# Reviewing an antibody Fv against Metallosphaera MscS

An arginine, set in a strand between a valine and an isoleucine, marked this site on the mechanosensitive ion channel protein MscS from Metallosphaera. In the starting design, the heavy chain (HC) hydrogen-bonded to its backbone and the light chain (LC) to its side chain.

Target sequence, possibly a single domain: MFEVLLGVQTDPQRIRDIFKDMVNVLEGICSPVRIGASFLCSPSPSSLITVYLAEQEMRPMYLAFRIKSKDSQDIVNFSEKINLKLKDYGVHPTLINSDSTSL

Starting design: VH: QVQLQQSGPRLVRPSQTLSLTCAISGDSVSSELAIWSWIRQSPSRGLEWLGRTLYDDEWINEYAVSVKSRITVNPDTSRNQFTLQLNSVTPEDTALYYCARDLLQTTPGGFDYWGQGTLVTVSS VL: QSALTQPASVSGSPGQSITISCTGTSSNIGNYDYVTWYQQHPDKAPKVLLYYVSRRASGVSSRFSGSKSGNTASLTISGLQAEDQADYHCSSADEDDGIVFGGGTKLTVL

Modelled complex:
């Protein structure tokens, strides 16, 4: 399983507004389902995207996109598609370094 | 073919715990593409979603507000099943109970496979 | 009460079109496109017709279509057939309450 974590940091109200509009953010990528505090969707048979609001003690919260796939090319493809969609919202994701993303 | 086979008692006394089991064949309860739910149906309230369990690096549970103080949904990977426990039942909990699957790939947000249903009566 | 409002019954003649409404709030239908429609025949479990407002489940006739506007979703059945006589349920994701259902609509084919 390959995995990447992308984060969007901007003002908190903007992050909440983008989170609520996730159906449109992921349009053409997948159809997200709201599960608790997260959205889950599968853009391909071997892939899963999880979207949630992450909070940090000393920093503003961020919008997290966790992409998992059995295919490493899917990680690249879906990361690029998410980045393009987020440009319409005037934001861009950055890679969040995590031990679970080691390849 | 996916099949959901329900089992459990059909009569439960008030204040006791209702326990139902949903056995899965043709899929895995720990499949990261699937969400496993309990739903009930009564003439007075129609369909009600009660709760669900899913696996995403860890087990995640979510419950309907109306029952969240009394409900537990438990996956069991060794038996490939998931259970419903509803504590402190009243006659208002009398209903036809279903387990169901929501598969992210086919019908995201909808239940594509249902168990056969178990009519549970809560009465003394 | 059900969280989503459906008419209790609708009727139509073979060959006609009918529409079943499902009205919620901004916490479900209004802000989210997670609307699912089910058909249920007597003594059977519900079967998905449409999901994500308007997408047909596998094997579902193109006579079934869906849309939404504001807080109201709609199921339209065109070319009504006798076998369409059933109960119809809507559901939606809800930001506070997982999944919420309508009260159901009994369709009679005259």
């Amino acid at each position: 399983m390959f995995e990447v974590l992308l984060g969007v940091q901007t003002d908190p109200q903007r992050i909440r507004d983008i989170f609520k509009d996730m159906v449109n953010v992921l349009e053409g990528i997948c159809s997200p389902v709201r599960i608790g505090a997260s959205f889950l969707c599968s853009p391909s048979p071997s892939s899963l995207i999880t979207v949630y609001l992450a909070e940090q003690e000393m920093r503003p919260m961020y919008l997290a996109f966790r992409i998992k796939s059995k295919d490493s090319q899917d990680i690249v493809n879906f990361s690029e598609k998410i980045n393009l969609k987020l440009k319409d919202y005037g934001v861009h994701p950055t890679l969040i370094n995590s031990d679970s993303t080691s390849l | 073919q996916v099949q959901l086979q329900q089992s459990g008692p059909r009569l439960v006394r008030p204040s006791q715990t209702l326990s139902l089991t949903c056995a899965i064949s043709g899929d895995s309860v720990s499949s990261e593409l699937a969400i496993w739910s309990w739903i009930r149906q009564s003439p007075s309230r129609g369909l009600e979603w009660l709760g669900r369990t899913l696996y995403d690096d860890e087990w995640i549970n979510e419950y309907a507000v109306s029952v969240k103080s009394r409900i537990t949904v438990n996956p069991d990977t060794s038996r490939n099943q998931f259970t419903l426990q509803l504590n402190s039942v009243t006659p208002e909990d009398t209903a036809l109970y279903y387990c169901a699957r929501d598969l992210l790939q086919t019908t995201p947000g909808g239940f594509d496979y249902w168990g056969q249903g178990t009519l549970v009566t809560v009465s003394s | 009460q059900s969280a989503l409002t459906q008419p209790a019954s609708v009727s139509g003649s073979p060959g006609q079109s009918i529409t079943i409404s499902c009205t919620g709030t901004s916490s479900n239908i209004g802000n989210y496109d997670y609307v699912t429609w089910y058909q249920q025949h007597p003594d059977k479990a519900p079967k998905v017709l449409l999901y994500y407002v308007s997408r047909r489940a596998s094997g579902v006739s193109s006579r079934f279509s869906g849309s939404k506007s504001g807080n109201t979703a709609s199921l339209t059945i065109s070319g009504l057939q006798a076998e369409d006589q059933a109960d119809y349920h809507c559901s939606s994701a809800d930001e506070d309450d997982g999944i919420v259902f309508g009260g159901g609509t009994k369709l009679t084919v005259l």

Every gain, loss and tie described here, like every structure, was computed rather than measured. Numbering is sequential along each chain, with no antibody scheme, and binder residues are marked HC or LC. Each variant was built on the current lead, the best design up to that point.

## 1. HC position 35

With methionine in place of HC Ile35, the variant scored far below the starting design. This CDR-H1 isoleucine had rested against the target's own Ile35, whereas the variant could not be placed reliably on the target. Both side chains are hydrophobic, so the compact, branched shape may have mattered. Isoleucine stayed.

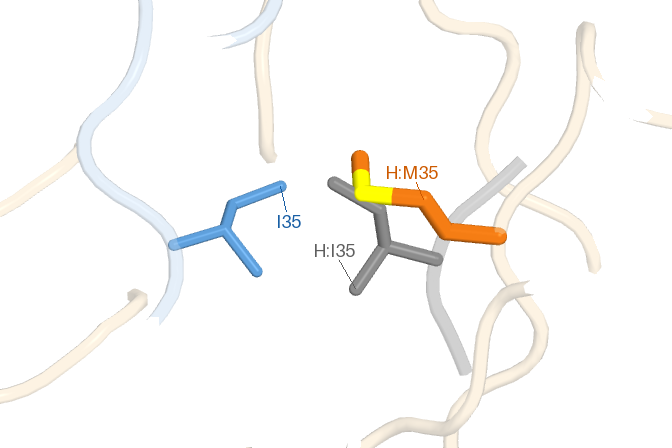
Methionine (orange) in place of HC Ile35 (gray), with target Ile35 in blue. These views use one predicted model apiece and draw its polar contacts as dashes; only those that persist from model to model count as bonds in the text.

## 2. LC position 52

Leucine in place of LC Tyr52 scored about level with the current lead and was not adopted. The CDR-L2 tyrosine had touched target Val23 and Ser31. Leucine kept only Ser31, while LC Tyr34 gained a hydrogen bond to the backbone of target Val33. The aromatic ring appeared dispensable.

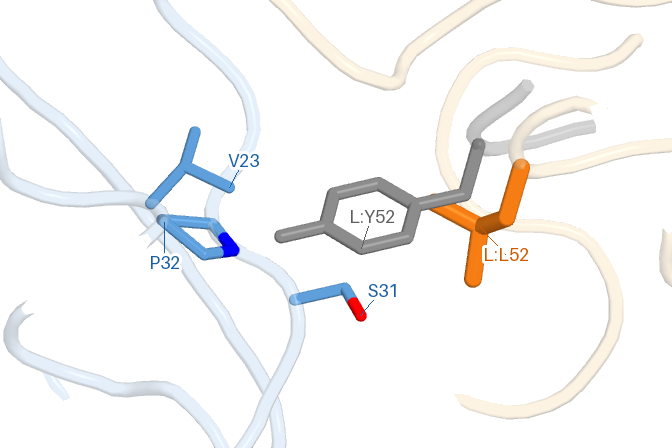
Leucine in place of LC Tyr52, with target Val23, Ser31 and Pro32.

## 3. HC positions 52 and 104

Aspartate in place of HC Arg52 and isoleucine in place of HC Leu104 gave a variant expected to be a much weaker binder. The CDR-H2 arginine had hydrogen-bonded to the backbone of target Arg34 and leaned on target Ile35, and the CDR-H3 leucine had met target Val33. No dependable binding arrangement emerged, and neither substitution could be blamed separately. Both were dropped.

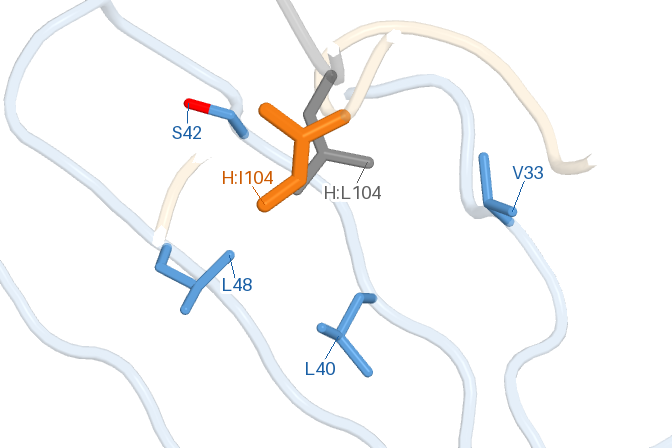
Isoleucine in place of HC Leu104, overlaid on the earlier design's pose, with target Val33, Leu40, Ser42 and Leu48.

## 4. HC positions 102 and 105

Methionine in place of HC Asp102, together with phenylalanine in place of HC Gln105, scored above the current lead. Both CDR-H3 substitutions were carried forward.

Methionine settled against target Val33, which aspartate had only grazed. Phenylalanine gave up glutamine's hydrogen bonds to target Ser42 and the Ser44 backbone, but lay along the whole target stretch of Ser42, Pro43, Ser44 and Pro45. HC Leu104 also reached target Leu40. Aromatic rings pair well with prolines, and methionine suits a valine surface, so better nonpolar packing was a plausible cause, though the credit could not be divided.

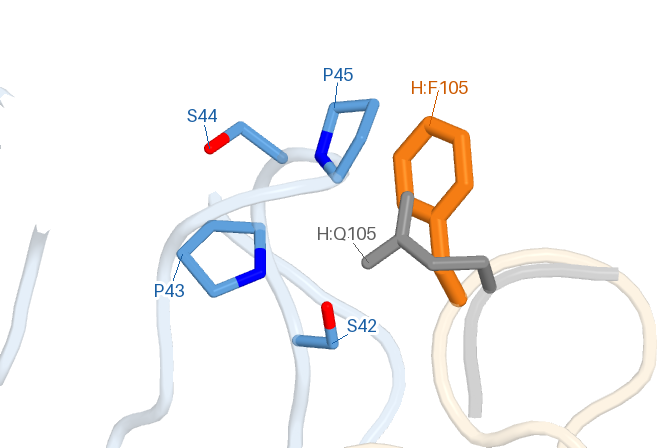
Phenylalanine in place of HC Gln105, with target Ser42, Pro43, Ser44 and Pro45.

## 5. LC position 55

A weaker binder was expected with leucine in place of LC Arg55. In the current lead, this CDR-L2 arginine hydrogen-bonded to target Ser31. Leucine, shorter and nonpolar, made no lasting contact, and new packing between HC Asp56 and target Leu48 apparently did not compensate. Arginine was retained.

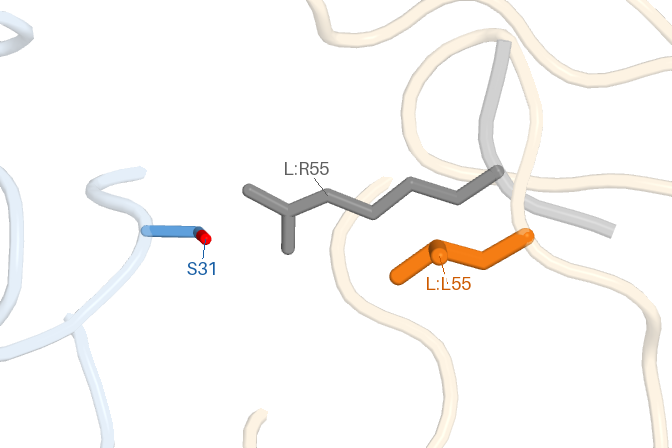
Leucine in place of LC Arg55, with target Ser31.

## 6. HC position 109

Serine in place of HC Gly109 scored below the current lead and was set aside. Either residue only brushed target Val33, but elsewhere in CDR-H3, HC Met102 lost its packing against target Val33, and HC Pro108 against target Ser31. Glycine may have allowed a loop shape that positioned those residues.

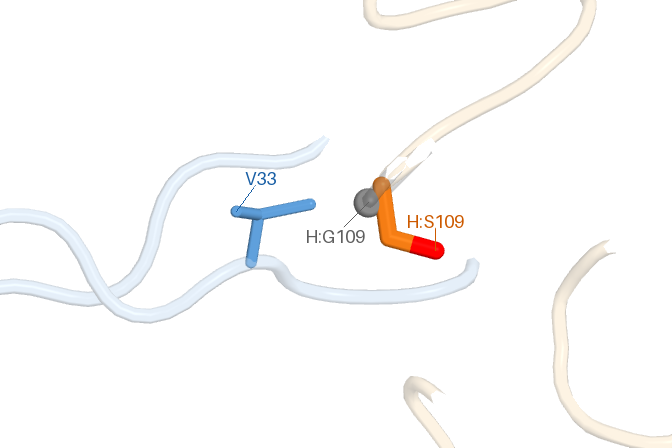
Serine in place of HC Gly109, with target Val33.

## 7. HC position 105

The variant carrying aspartate in place of HC Phe105 scored far below the current lead. The ring had covered the target loop from Ser42 to Pro45, and with aspartate the complex could not be modelled with confidence. A short, charged side chain was probably a poor match for that proline-rich surface. Phenylalanine remained.

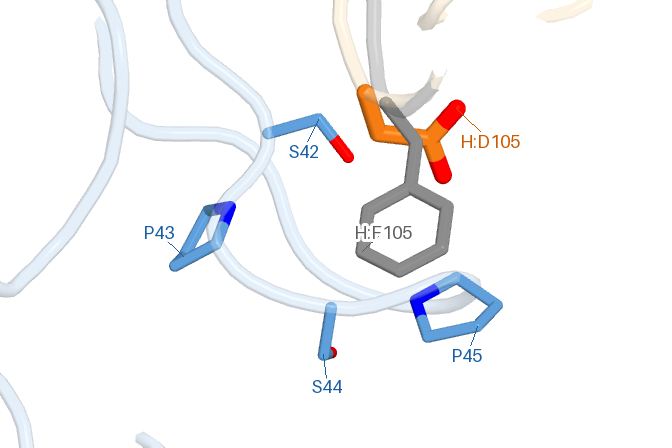
Aspartate in place of HC Phe105, overlaid on the earlier design's pose, with target Ser42 through Pro45.

## 8. HC position 108

With phenylalanine in place of HC Pro108, the Fv was expected to be a much weaker binder. Proline had sat against target Ser31, while phenylalanine found no stable partner. The binder shifted, losing the hydrogen bonds from HC Asp56 to target Thr50 and from LC Arg55 to target Ser31. The small, rigid proline likely helped set the fit of CDR-H3, and it was kept.

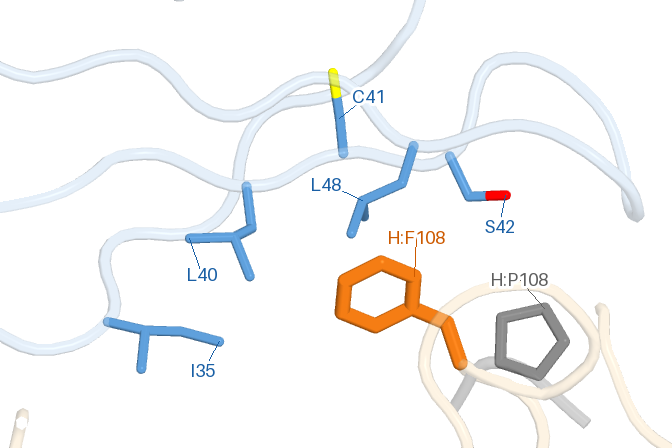
Phenylalanine in place of HC Pro108, with the old binder overlaid on the new pose and target Ile35, Leu40, Cys41, Ser42 and Leu48.

## 9. LC position 34

Glutamate in place of LC Tyr34 scored far above the current lead and was carried forward. The CDR-L1 tyrosine had contacted target Val23, Pro32 and Val33, with a hydrogen bond to the Pro32 backbone. Glutamate instead lay against target Val33 and Arg34 and bonded to the Arg34 backbone.

Its neighbours gained too: LC Tyr32 hydrogen-bonded to target Arg34 and met target Phe39, and LC Asp33 reached target Val23. A slimmer polar side chain may have let the loop settle along the strand. Despite the opposite charges, no salt bridge between the glutamate and target Arg34 appeared.

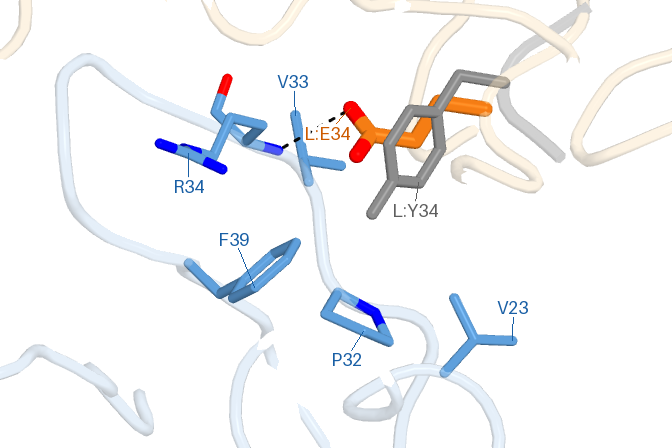
Glutamate in place of LC Tyr34, with target Val23, Pro32, Val33, Arg34 and Phe39.

## 10. LC position 55

Lysine in place of LC Arg55 scored on a par with the current lead, which stood. Lysine preserved the hydrogen bond to target Ser31. Set beside the leucine result, this suggested that the position needed a long hydrogen-bond donor, and that either basic residue would serve.

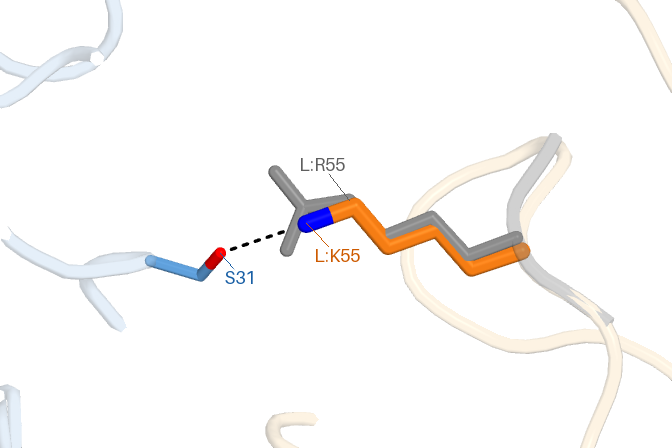
Lysine in place of LC Arg55, with target Ser31.

## 11. HC position 52

Valine in place of HC Arg52 left expected binding about unchanged and was not taken up. Valine lost the bond to the target Arg34 backbone and scarcely reached target Ile35. HC Leu54 lost its packing with target Ile35, as did LC Tyr52 with target Val23.

Meanwhile, framework residue HC Glu62 traded its hydrogen bond to the target Gly36 backbone for packing against target Ile35 and Gly36, and LC Glu95 formed a salt bridge with target Lys20. Gains and losses may have cancelled.

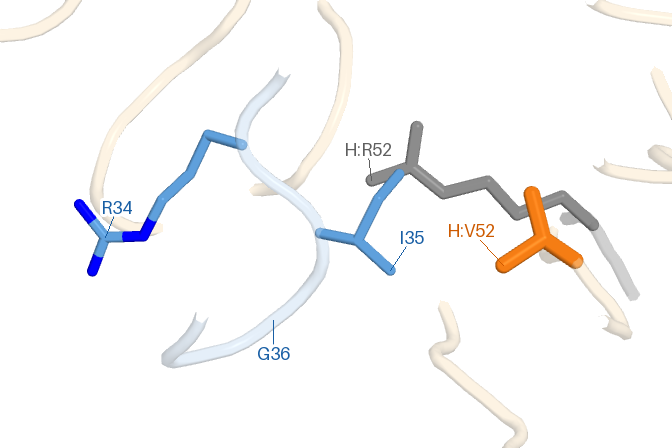
Valine in place of HC Arg52, with target Arg34, Ile35 and Gly36.

## 12. HC position 52

With lysine in place of HC Arg52, the variant roughly tied the current lead. Lysine only skimmed target Arg34 and Ile35, and LC Tyr52 lost contact with target Val23. Arginine stayed, although its hydrogen bond to the target backbone seemed to contribute little, since nothing visibly replaced it here.

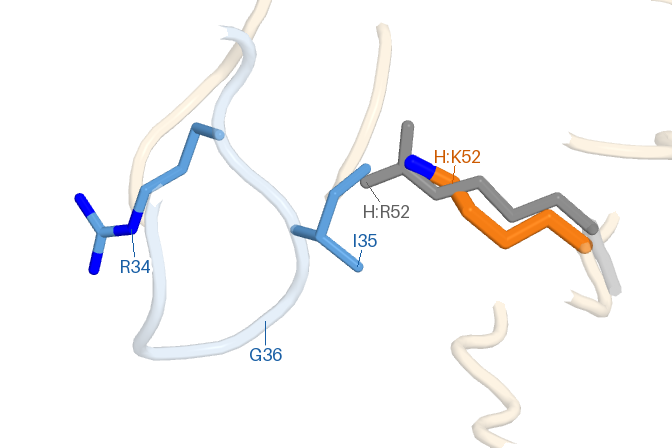
Lysine in place of HC Arg52, with target Arg34, Ile35 and Gly36.

## 13. LC position 34

Glutamine in place of LC Glu34 scored about the same as the current lead, so glutamate remained. Glutamine kept the packing with target Val33 and hydrogen-bonded to the backbones of target Pro32 and Arg34. HC Arg52 lost its backbone bond, and LC Asp33 and LC Tyr52 left target Val23. Because a neutral amide did as well, size and backbone hydrogen bonding seemed more important than charge.

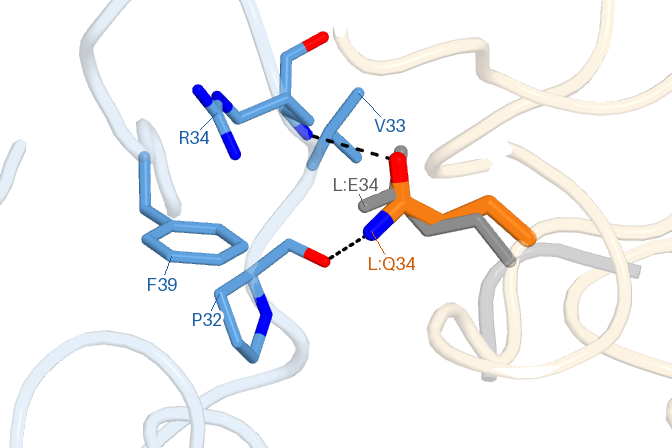
Glutamine in place of LC Glu34, with target Pro32, Val33, Arg34 and Phe39.

## 14. LC positions 33 and 52

Little change in binding was expected from glutamine in place of both LC Asp33 and LC Tyr52. LC Gln33 touched target Val23 as aspartate had. LC Gln52 kept target Ser31 but lost tyrosine's contacts with target Val23 and Pro32, including a backbone hydrogen bond. Both positions looked tolerant, at least in combination, and neither substitution was kept.

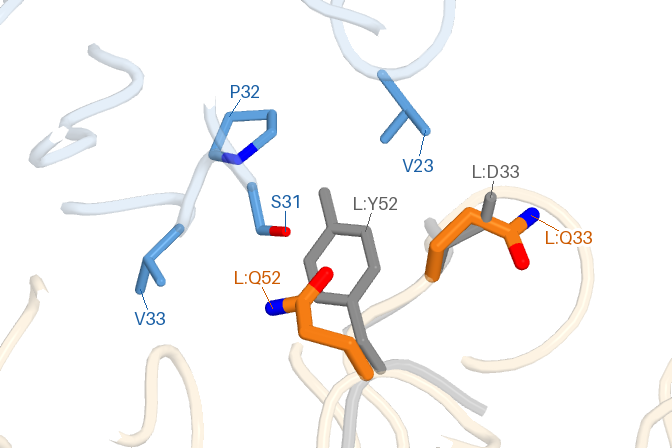
Glutamine in place of both LC Asp33 and LC Tyr52, with target Val23, Ser31, Pro32 and Val33.

## 15. LC position 32

Tryptophan in place of LC Tyr32 scored about even with the current lead and was not adopted. Tyrosine had hydrogen-bonded to target Arg34 and rested on target Phe39. Tryptophan lay against both without that bond, while LC Glu34 lost its packing with target Arg34. Either aromatic side chain seemed adequate.

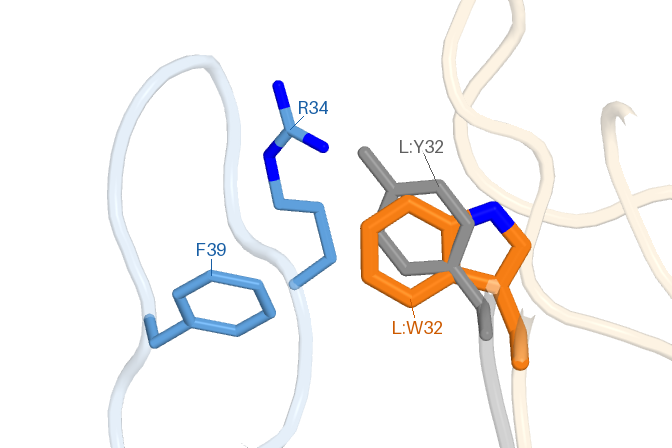
Tryptophan in place of LC Tyr32, with target Arg34 and Phe39.

## 16. HC positions 52 and 104

Glutamine in place of HC Arg52, combined with asparagine in place of HC Leu104, scored far below the current lead and was discarded. Glutamine hardly reached target Ile35. Asparagine exchanged leucine's packing with target Val33 and Leu40 for a hydrogen bond to the Leu40 backbone. HC Leu54, LC Glu34 and LC Tyr52 also lost packing. Since HC position 52 had tolerated valine and lysine, losing the leucine was the likelier cause, though this was not isolated.

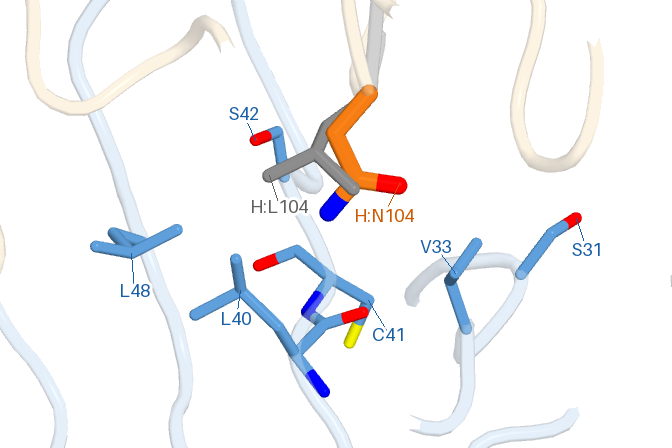
Asparagine in place of HC Leu104, with target Ser31, Val33, Leu40, Cys41, Ser42 and Leu48.

## 17. HC positions 57 and 104

A variant with lysine in place of HC Asp57 and asparagine in place of HC Leu104 was expected to be a weaker binder. The CDR-H2 aspartate had formed salt bridges with target Arg66 and Lys68 while lying near the like-charged target Glu3. Lysine paired with Glu3 but faced Arg66. Asparagine made only glancing contact with target Val33, Leu40 and Ser42. Either substitution could have contributed, and both were dropped.

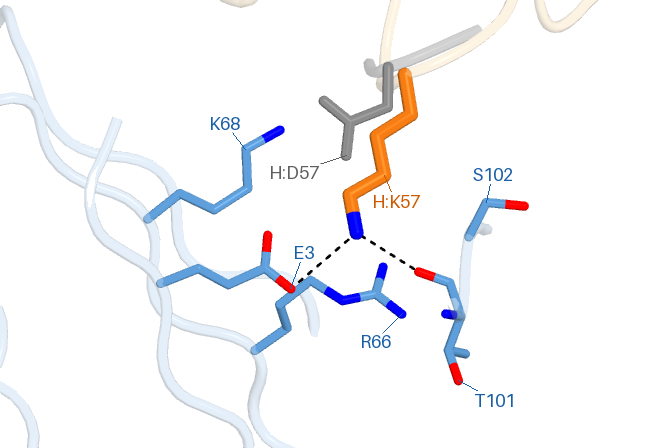
Lysine in place of HC Asp57, with target Glu3, Arg66, Lys68, Thr101 and Ser102.

## 18. HC position 103

Aspartate in place of HC Leu103 scored above the current lead and was kept. Neither residue at this CDR-H3 position held a persistent contact with the target, and the only change elsewhere was that LC Tyr52 left target Val23. The contacts did not explain the gain.

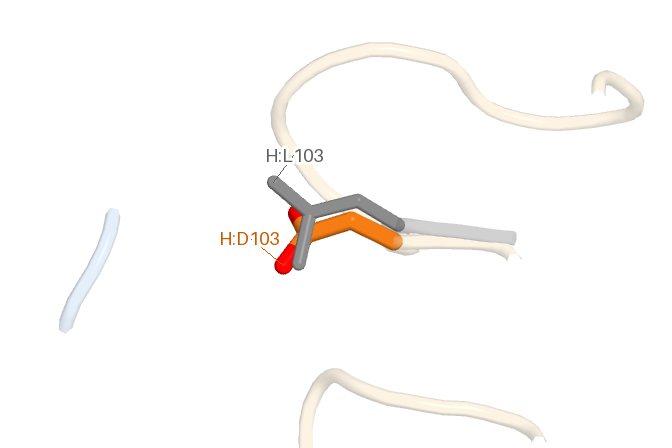
Aspartate in place of HC Leu103, with no target residue close enough to draw.

## The resulting design

Variant 18 was the best overall and scored far above the start. It carried HC Met102, HC Asp103, HC Phe105 and LC Glu34, and its interface was predicted with confidence.

Final design: VH: QVQLQQSGPRLVRPSQTLSLTCAISGDSVSSELAIWSWIRQSPSRGLEWLGRTLYDDEWINEYAVSVKSRITVNPDTSRNQFTLQLNSVTPEDTALYYCARMDLFTTPGGFDYWGQGTLVTVSS VL: QSALTQPASVSGSPGQSITISCTGTSSNIGNYDEVTWYQQHPDKAPKVLLYYVSRRASGVSSRFSGSKSGNTASLTISGLQAEDQADYHCSSADEDDGIVFGGGTKLTVL

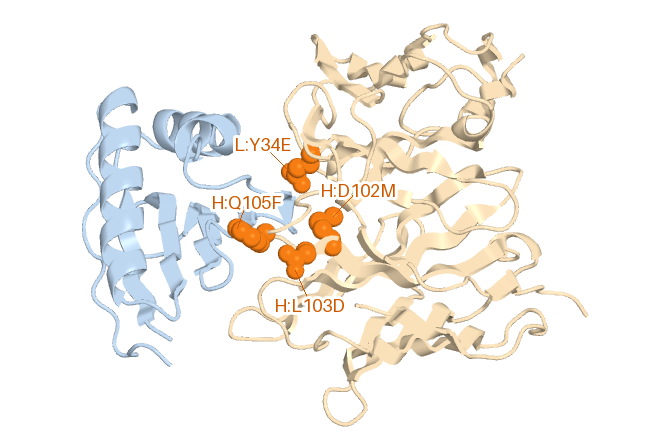
The final complex, with the target pale blue, the binder pale orange and side chains that differ from the start as orange spheres.

## What the target wanted from a binder

The predictions favored nonpolar contacts from CDR-H3: HC Met102 near target Val33, HC Leu104 against target Val33 and Leu40, and an aromatic HC Phe105 along target Ser42 to Pro45. The evidence for HC positions 102 and 104 came only from paired substitutions. HC Pro108 and HC Gly109 appeared to support the loop, and aspartate was preferred to leucine at HC position 103 for reasons that remained unclear.

Along the target's Val33 to Ile35 strand, the predictions favored glutamate or glutamine at LC position 34, bonded to the target Arg34 backbone, and isoleucine at HC position 35. They also favored arginine or lysine at LC position 55 to reach target Ser31. HC Glu32, HC Asp56 and HC Asp57 complemented the basic patch of target Arg66 and Lys68, though none was tested alone. LC positions 32, 33 and 52 allowed some variation, and HC position 52 accepted valine or lysine.

The predictions argued against aspartate at HC position 105, added bulk at HC positions 108 and 109, methionine at HC position 35, leucine at LC position 55 and, less certainly, replacing HC Leu104.